Antibody Fv mutations against a DUF2693 protein

Target, a DUF2693 domain-containing protein from Cytophagales: MKRQLFHLAHSLRATGLSMADALKRAWQTIKLKAQMLVTPTRFTYVKEDGSERTAIGYYGAAPVVEGGKAENLASLAIRYFDTEVNGWRSFRADRLVIG

Starting Fv: VH: QVQLVQSGAEVKKPGASVKVSCKASGYTFTDYYMNWVRQAPRQGLEWMGMINPEDGTTRYAQKFKDRVTMTRDTSTSTVYMELSSLRSEDTAVYYCARSLFEHVPQSIAYWGQGTLVTVSS VL: DIVMTQTPLSLSVTPGQPASISCRSSESKSDDDDVFNVYWYLHKPGQPPQLLIYLDDMLFSGVPDRFSGSGSGTDFTLKISRVEAEDVGVYYCMQAARLPFTFGGGTKVEIK

Predicted structure:
Amino acid sequence: MKRQLFHLAHSLRATGLSMADALKRAWQTIKLKAQMLVTPTRFTYVKEDGSERTAIGYYGAAPVVEGGKAENLASLAIRYFDTEVNGWRSFRADRLVIG
Amino acid sequence: QVQLVQSGAEVKKPGASVKVSCKASGYTFTDYYMNWVRQAPRQGLEWMGMINPEDGTTRYAQKFKDRVTMTRDTSTSTVYMELSSLRSEDTAVYYCARSLFEHVPQSIAYWGQGTLVTVSS
Amino acid sequence: DIVMTQTPLSLSVTPGQPASISCRSSESKSDDDDVFNVYWYLHKPGQPPQLLIYLDDMLFSGVPDRFSGSGSGTDFTLKISRVEAEDVGVYYCMQAARLPFTFGGGTKVEIK
């Protein structure tokens, strides 16, 4: 948990955030991912073209099947299953709408 | 352990129907989509459709839409695929195959042993 | 329907040497947040297909780590770092991003 937080925060800092802002955003991203593993969760992010998308997501990471490889914990690209379009999508942690 | 056990080989005449069964065990049957995939002799793999065993809803490849019916029986954890108006080109091994993740249709992971259906006059 | 074009059609590999199989999709992402995922299967004679790689690059349970997958745009690759005798069979890619799910034509891998 703490290692995931600091690895993600380091990646967020590289996008220009202060360490405090990077840690805050990293924590909120981890909370969202944890919630999406339990239940479909509503969240909003900014796409590359600047538009906002509100989604209901599940599996806030590519699930690791028993005996499979672990996901890259420092990645800013967060895969999720979009329950409204029935398809995998991704958002960037640095573009998650914090609220 | 996930197991998918299919019914045995069938020989059919053109114009007949075939119904292949796939009995699932080792997991919660209603939590995962079931697909049907076939392979004709010396050919590749071809997806036919899928069923959500929870509510029985189906999605079929357009090629098979008018001839295929997929059903399930939750009391026996069994999925069925019926293909009607059989032609010689329907000769193939038919596989049931379970999705990888709960409630996510977009995967195929665990396969049954296959059922050879031979259509000949 | 999305066409998955698989190359080569066959490979004859000296044991212990690497192998690489390519799969190209006729379509790509519809949007920057769309994920186009490819799955890789090995089909050995007398056995059902077996999943090797899911979601482009995730190794399935029990699959040796000499297998790896990658993808970018419309191009997807399965690599075997050192081919072994048990790796013989026909390899298929599959896209499951859009219905109908579609498979590549297959790549037969043999030992030289």

The site combines an aromatic patch (F81, W88) with basic residues (K47, R53, R79, R89), all on target strands. Heavy CDR-H3 approaches the aromatics, while CDR-L1 and CDR-L2 reach W88 and the basic residues. Antibody residues are marked heavy or light, and unmarked ones are the target's. Numbering is sequential along each chain. All structures and binding effects here come from computation, not experiment.

1. Problem: What does light D33→F do in CDR-L1? Solution: It is expected to reduce affinity sharply. The aspartate forms a salt bridge with R89 and a hydrogen bond with Y45. Phenylalanine can supply neither, which probably explains the loss, though the candidate cannot be placed reliably.

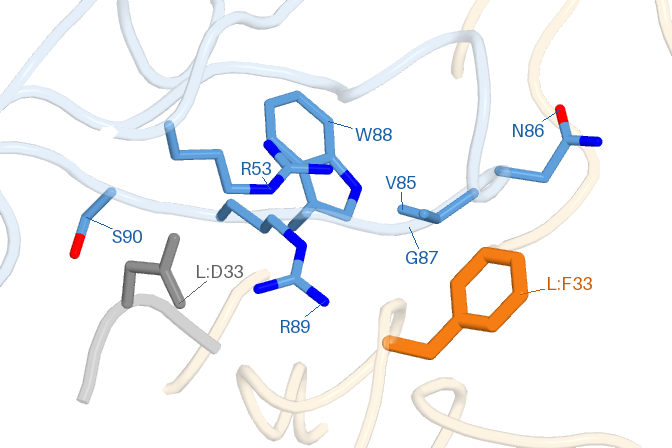
Light D33→F is overlaid on the earlier pose near W88 and R89, with the old side chain gray, the new one orange and target residues blue. The close-ups each come from a single predicted structure, whose polar contacts are dashed; the text follows the consensus of the predictions, so the two can differ.

2. Problem: How does heavy F101→W in CDR-H3 fare with light D33→G? Solution: The pair underperforms badly in silico, leaving no trustworthy pose. The phenylalanine rests against Y59, P63 and W88, where tryptophan would need more room, and glycine removes the charge facing R89. Either could be responsible.

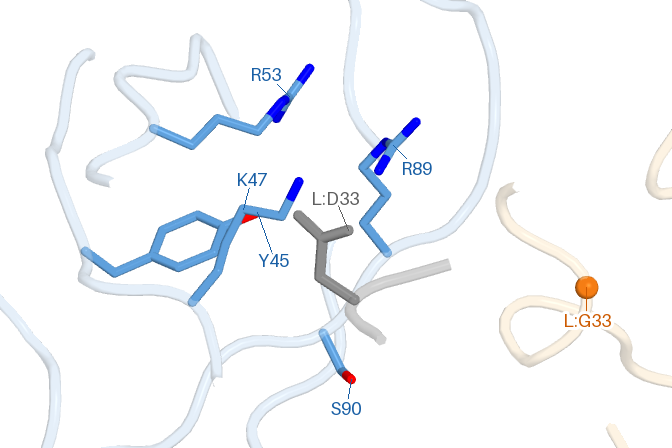
Light D33→G is overlaid on the earlier pose beside Y45, K47 and R89.

3. Problem: What about heavy F101→P alone? Solution: This is predicted to diminish binding. The new geometry is uncertain, but proline probably sacrifices the ring's packing against W88 and constrains the loop.

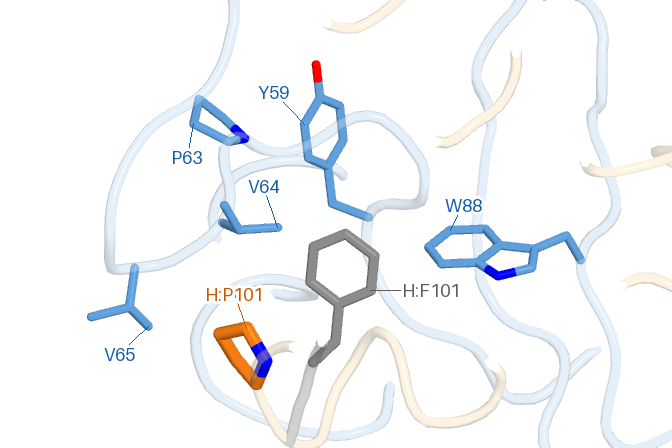
Heavy F101→P appears with Y59, P63 and W88.

4. Problem: What follows from light N37→W in CDR-L1? Solution: The modelled interaction gets weaker. Asparagine only grazes R79 and W88. Tryptophan may be too large for that space, although there is no dependable pose to confirm it.

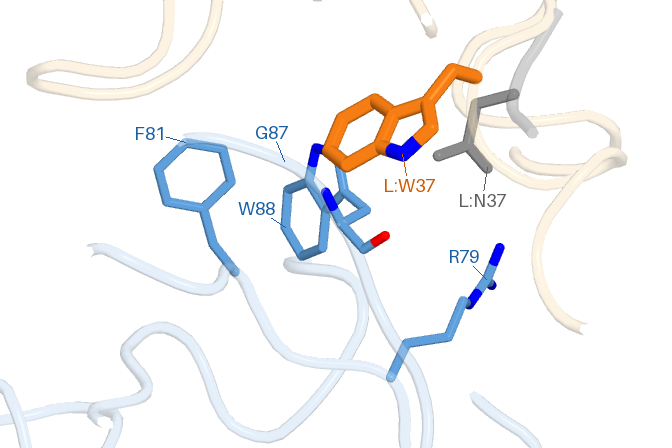
Light N37→W is overlaid on the earlier pose near R79 and W88.

5. Problem: How does light F60→P in CDR-L2 compare? Solution: Predicted binding is about the same, so the starting design remains the incumbent. Packing against V65 gives way to a faint contact with E66. Elsewhere, light N37 settles against W88 and CDR-H3 releases Y59. The ring appears dispensable.

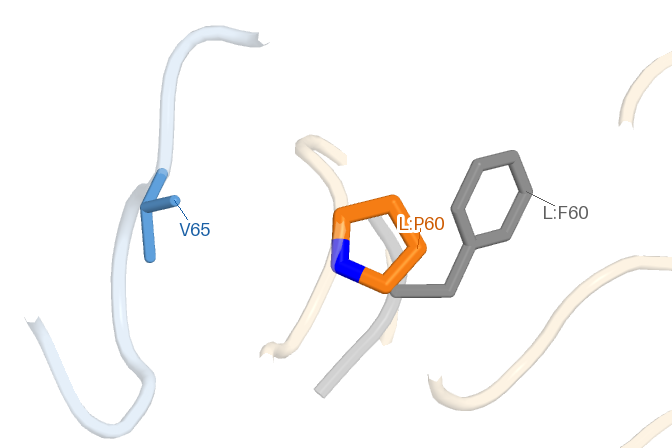
Light F60→P is shown with V65.

6. Problem: What does light D34→E do in CDR-L1? Solution: It is expected to enhance affinity greatly, and this candidate becomes the incumbent. Both acids merely brush W88 and R89, so their own contacts do not explain it. The pose shifts, however: light D31 and light D33 gain salt bridges to R53. These may outweigh the loss of CDR-H3 contacts with Y59 and P63 and the approach of light D32 to the like-charged D49.

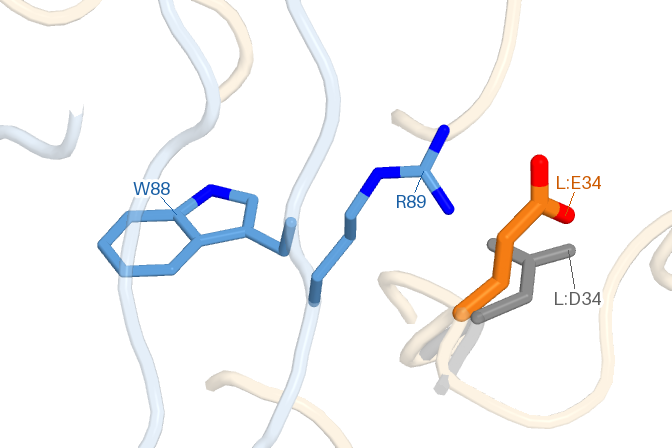
Light D34→E is drawn beside W88 and R89.

7. Problem: How do light D31→L in CDR-L1 and light Y54→T in the framework fare? Solution: Together they underperform in silico. Leucine cannot keep the aspartate's salt bridges to R53 and R89, and light D33 also loses R53. Threonine trades a marginal V65 contact for packing against V64. Lost charge pairing is the likelier cause, but neither mutation is isolated.

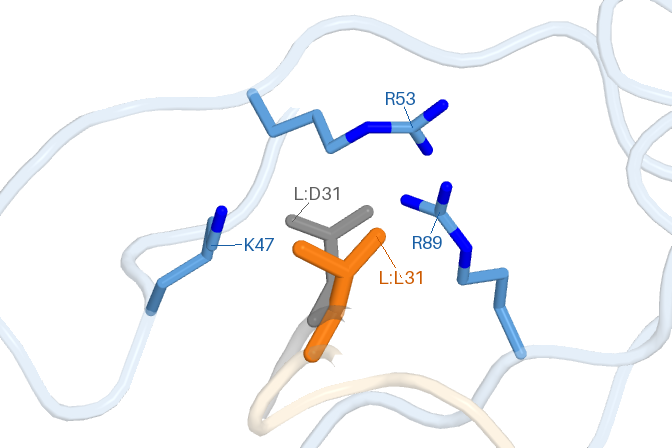
Light D31→L appears with K47, R53 and R89.

8. Problem: What is the effect of heavy R98→K in CDR-H3? Solution: Expected affinity hardly moves, and the incumbent stays. The charge is conserved, and neither residue makes lasting contact with the target.

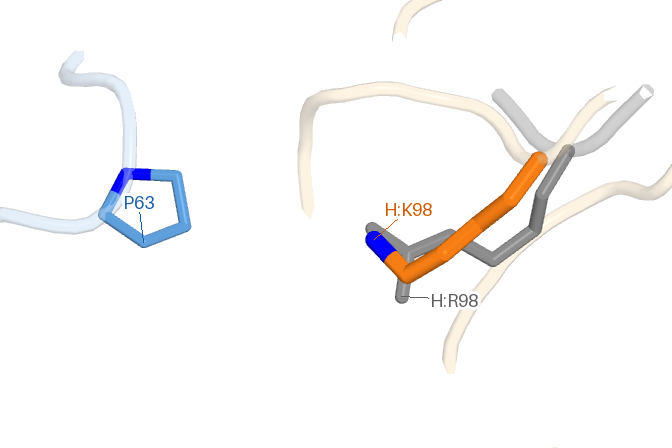
Heavy R98→K is shown with P63.

9. Problem: What happens with light N37→V plus light M58→Q in CDR-L2? Solution: The candidate roughly ties in silico and is not kept. Valine lies against W88 as the incumbent's asparagine does. Glutamine gives up most of methionine's contact with R79, at no evident net cost.

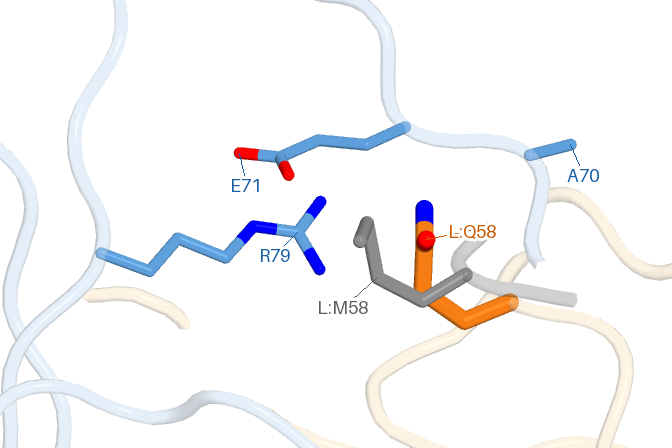
Light M58→Q is drawn with A70, E71 and R79.

10. Problem: How does light E34→D fare with light M58→F? Solution: The modelled interaction gets much weaker, and no reliable pose emerges. Undoing the mutation from candidate 6 could be enough, though a rigid ring replacing flexible methionine against R79 may contribute.

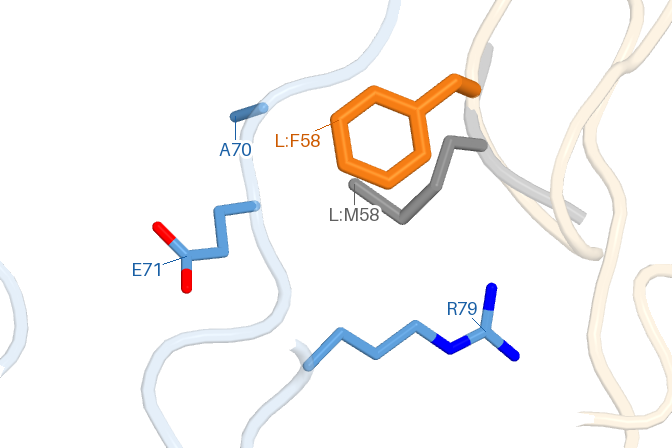
Light M58→F appears near A70, E71 and R79.

11. Problem: What do heavy F101→E and light D33→Q do together? Solution: They are predicted to diminish binding severely. In a shifted pose, glutamate meets G60, whereas phenylalanine lay against W88. Neutral glutamine keeps the backbone hydrogen bond to S90 but loses the Y45 hydrogen bond and the salt bridges to R53 and R89. Light D31 loses R53 too. Both mutations plausibly hurt.

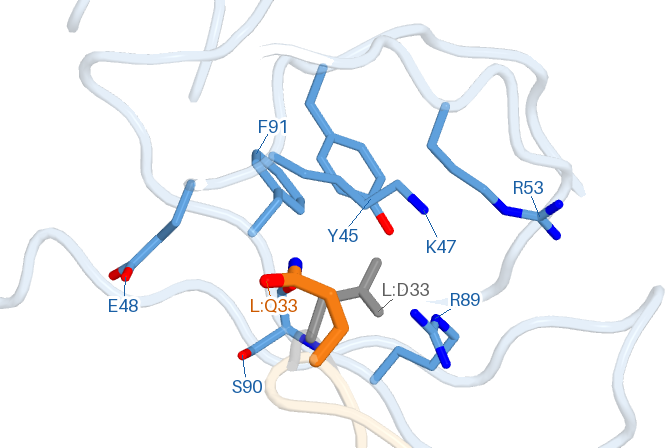
Light D33→Q is shown with Y45, R53, R89 and S90.

12. Problem: How does heavy E102→L in CDR-H3 fare with light N37→A? Solution: The pair outperforms the incumbent in silico, and both are carried forward. Glutamate skims A62, while leucine skims L37 and Y58, whose hydrophobic surfaces may suit it. Alanine preserves packing against W88, and heavy Q106 gains a backbone hydrogen bond to that residue. The credit cannot be divided.

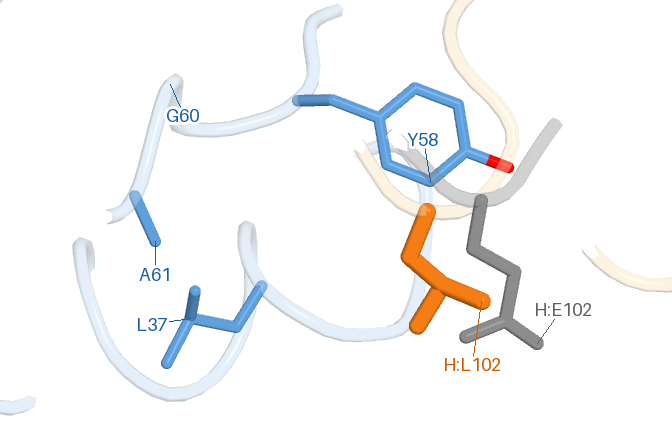
Heavy E102→L is drawn with L37 and Y58.

13. Problem: What follows from light D33→E plus light A97→N in CDR-L3? Solution: They are expected to reduce affinity. Glutamate retains the R89 salt bridge but loses the R53 bridge and the Y45 hydrogen bond, and light D31 also parts from R53. Asparagine, like alanine, only grazes N86. This suggests that length matters alongside charge at light 33.

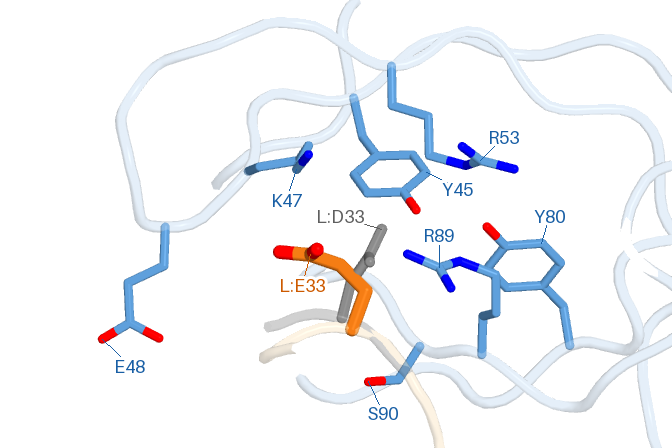
Light D33→E appears with Y45, R53 and R89.

14. Problem: What about heavy Q106→H in CDR-H3 with light D56→N in CDR-L2? Solution: This candidate is predicted to boost binding and becomes the incumbent. Histidine gives up a hydrogen bond to the N86 backbone but adds packing against W88, keeping the F81 contact and the backbone bond to W88. Heavy L102 now reaches V38. Light 56 makes no stable contact either way, so the added ring is the likelier cause, though it is not tested alone.

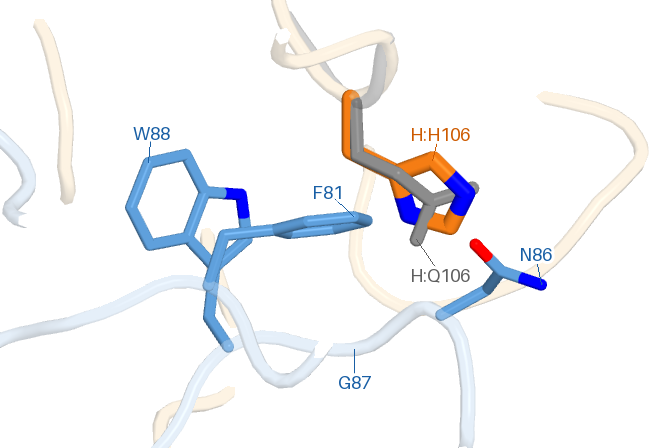
Heavy Q106→H is shown with F81, N86 and W88.

15. Problem: How do heavy L102→I and light E34→Y compare? Solution: Modelled binding holds about level, and neither is adopted. Isoleucine exchanges packing against V38 for a slight touch on L37, while tyrosine only brushes W88. Light 34 apparently need not be acidic.

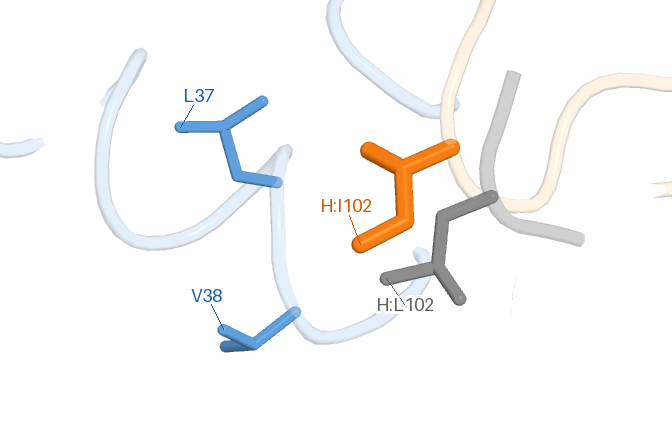
Heavy L102→I is drawn beside L37 and V38.

16. Problem: What do light Y54→F and light F60→P do? Solution: Predicted affinity is essentially unchanged, so the incumbent stands. The ring at light 54 moves from A62 to A70, and light 60 has no persistent contact before or after. Both positions seem tolerant of these changes.

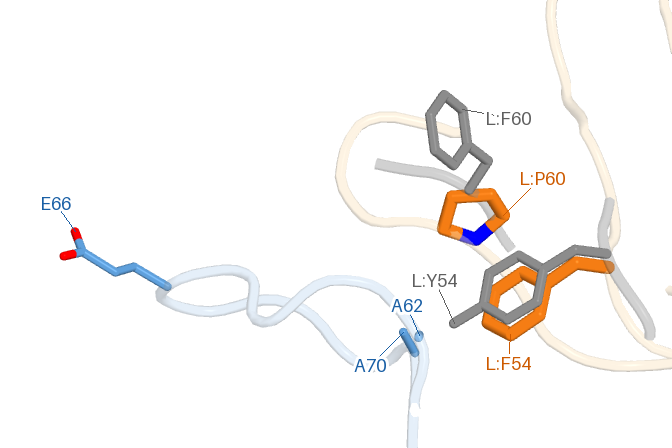
Light Y54→F and light F60→P appear with A62, E66 and A70.

17. Problem: How does light V35→E in CDR-L1 fare with light L55→S in CDR-L2? Solution: The modelled interaction gets weaker. Glutamate adds a hydrogen bond to S90 but drops valine's contact with R79. Serine hydrogen-bonds to R79 but lacks leucine's packing against W88, and light D57 loses its R79 salt bridge. The new polar contacts apparently fail to repay these losses.

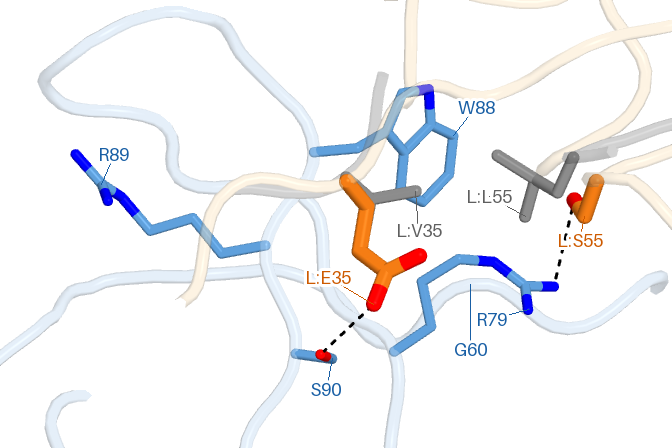
Light V35→E and light L55→S are shown with R79, W88 and S90.

18. Problem: What happens with light D32→K and light V35→I in CDR-L1? Solution: The candidate performs about as well in silico, and the incumbent remains. Lysine forfeits the K47 salt bridge and hydrogen bonds to the E48 and D49 backbones, but removes a negative charge near those acids, so the effects may cancel. Isoleucine keeps valine's contacts, although heavy H106 loses its packing against W88.

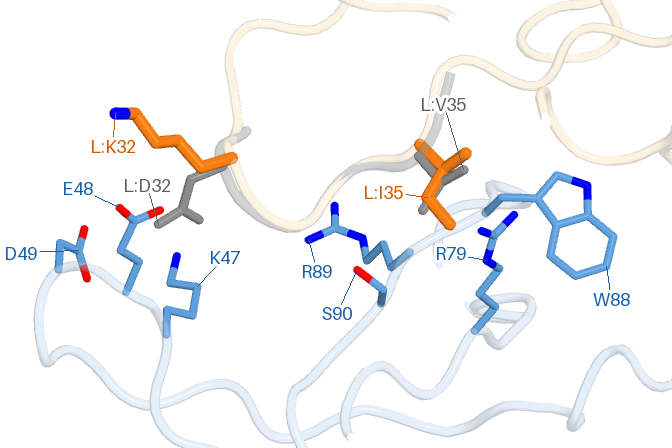
Light D32→K and light V35→I are drawn with K47, E48, D49 and W88.

The best design overall is candidate 14, which far outperforms the start in silico and has a confidently predicted interface. It carries heavy E102→L, heavy Q106→H, light D34→E, light N37→A and light D56→N.

Its sequence: VH: QVQLVQSGAEVKKPGASVKVSCKASGYTFTDYYMNWVRQAPRQGLEWMGMINPEDGTTRYAQKFKDRVTMTRDTSTSTVYMELSSLRSEDTAVYYCARSLFLHVPHSIAYWGQGTLVTVSS VL: DIVMTQTPLSLSVTPGQPASISCRSSESKSDDDEVFAVYWYLHKPGQPPQLLIYLNDMLFSGVPDRFSGSGSGTDFTLKISRVEAEDVGVYYCMQAARLPFTFGGGTKVEIK

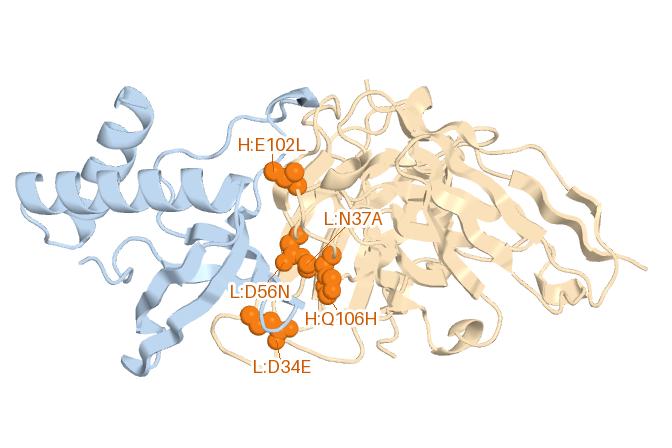
The whole final complex shows the target in pale blue and the binder in pale orange, with side chains that differ from the start as orange spheres.

Against this target, the predictions favor an acidic CDR-L1 facing K47, R53 and R89, with aspartate at light 31 and especially light 33, which also hydrogen-bonds to Y45. Light D57 pairs with R79. At light 34 they favor glutamate over aspartate, with tyrosine apparently tolerated.

Around W88 and F81, they favor rings and hydrophobic packing: phenylalanine at heavy 101, histidine at heavy 106, valine or isoleucine at light 35, leucine at light 55 and a small residue at light 37. Leucine or isoleucine suits heavy 102, near L37 and V38. Several of these preferences rest on paired mutations. The models argue against neutralizing light 31 or light 33, lengthening light 33, crowding light 37, putting proline or glutamate at heavy 101, and making light 35 and light 55 polar together.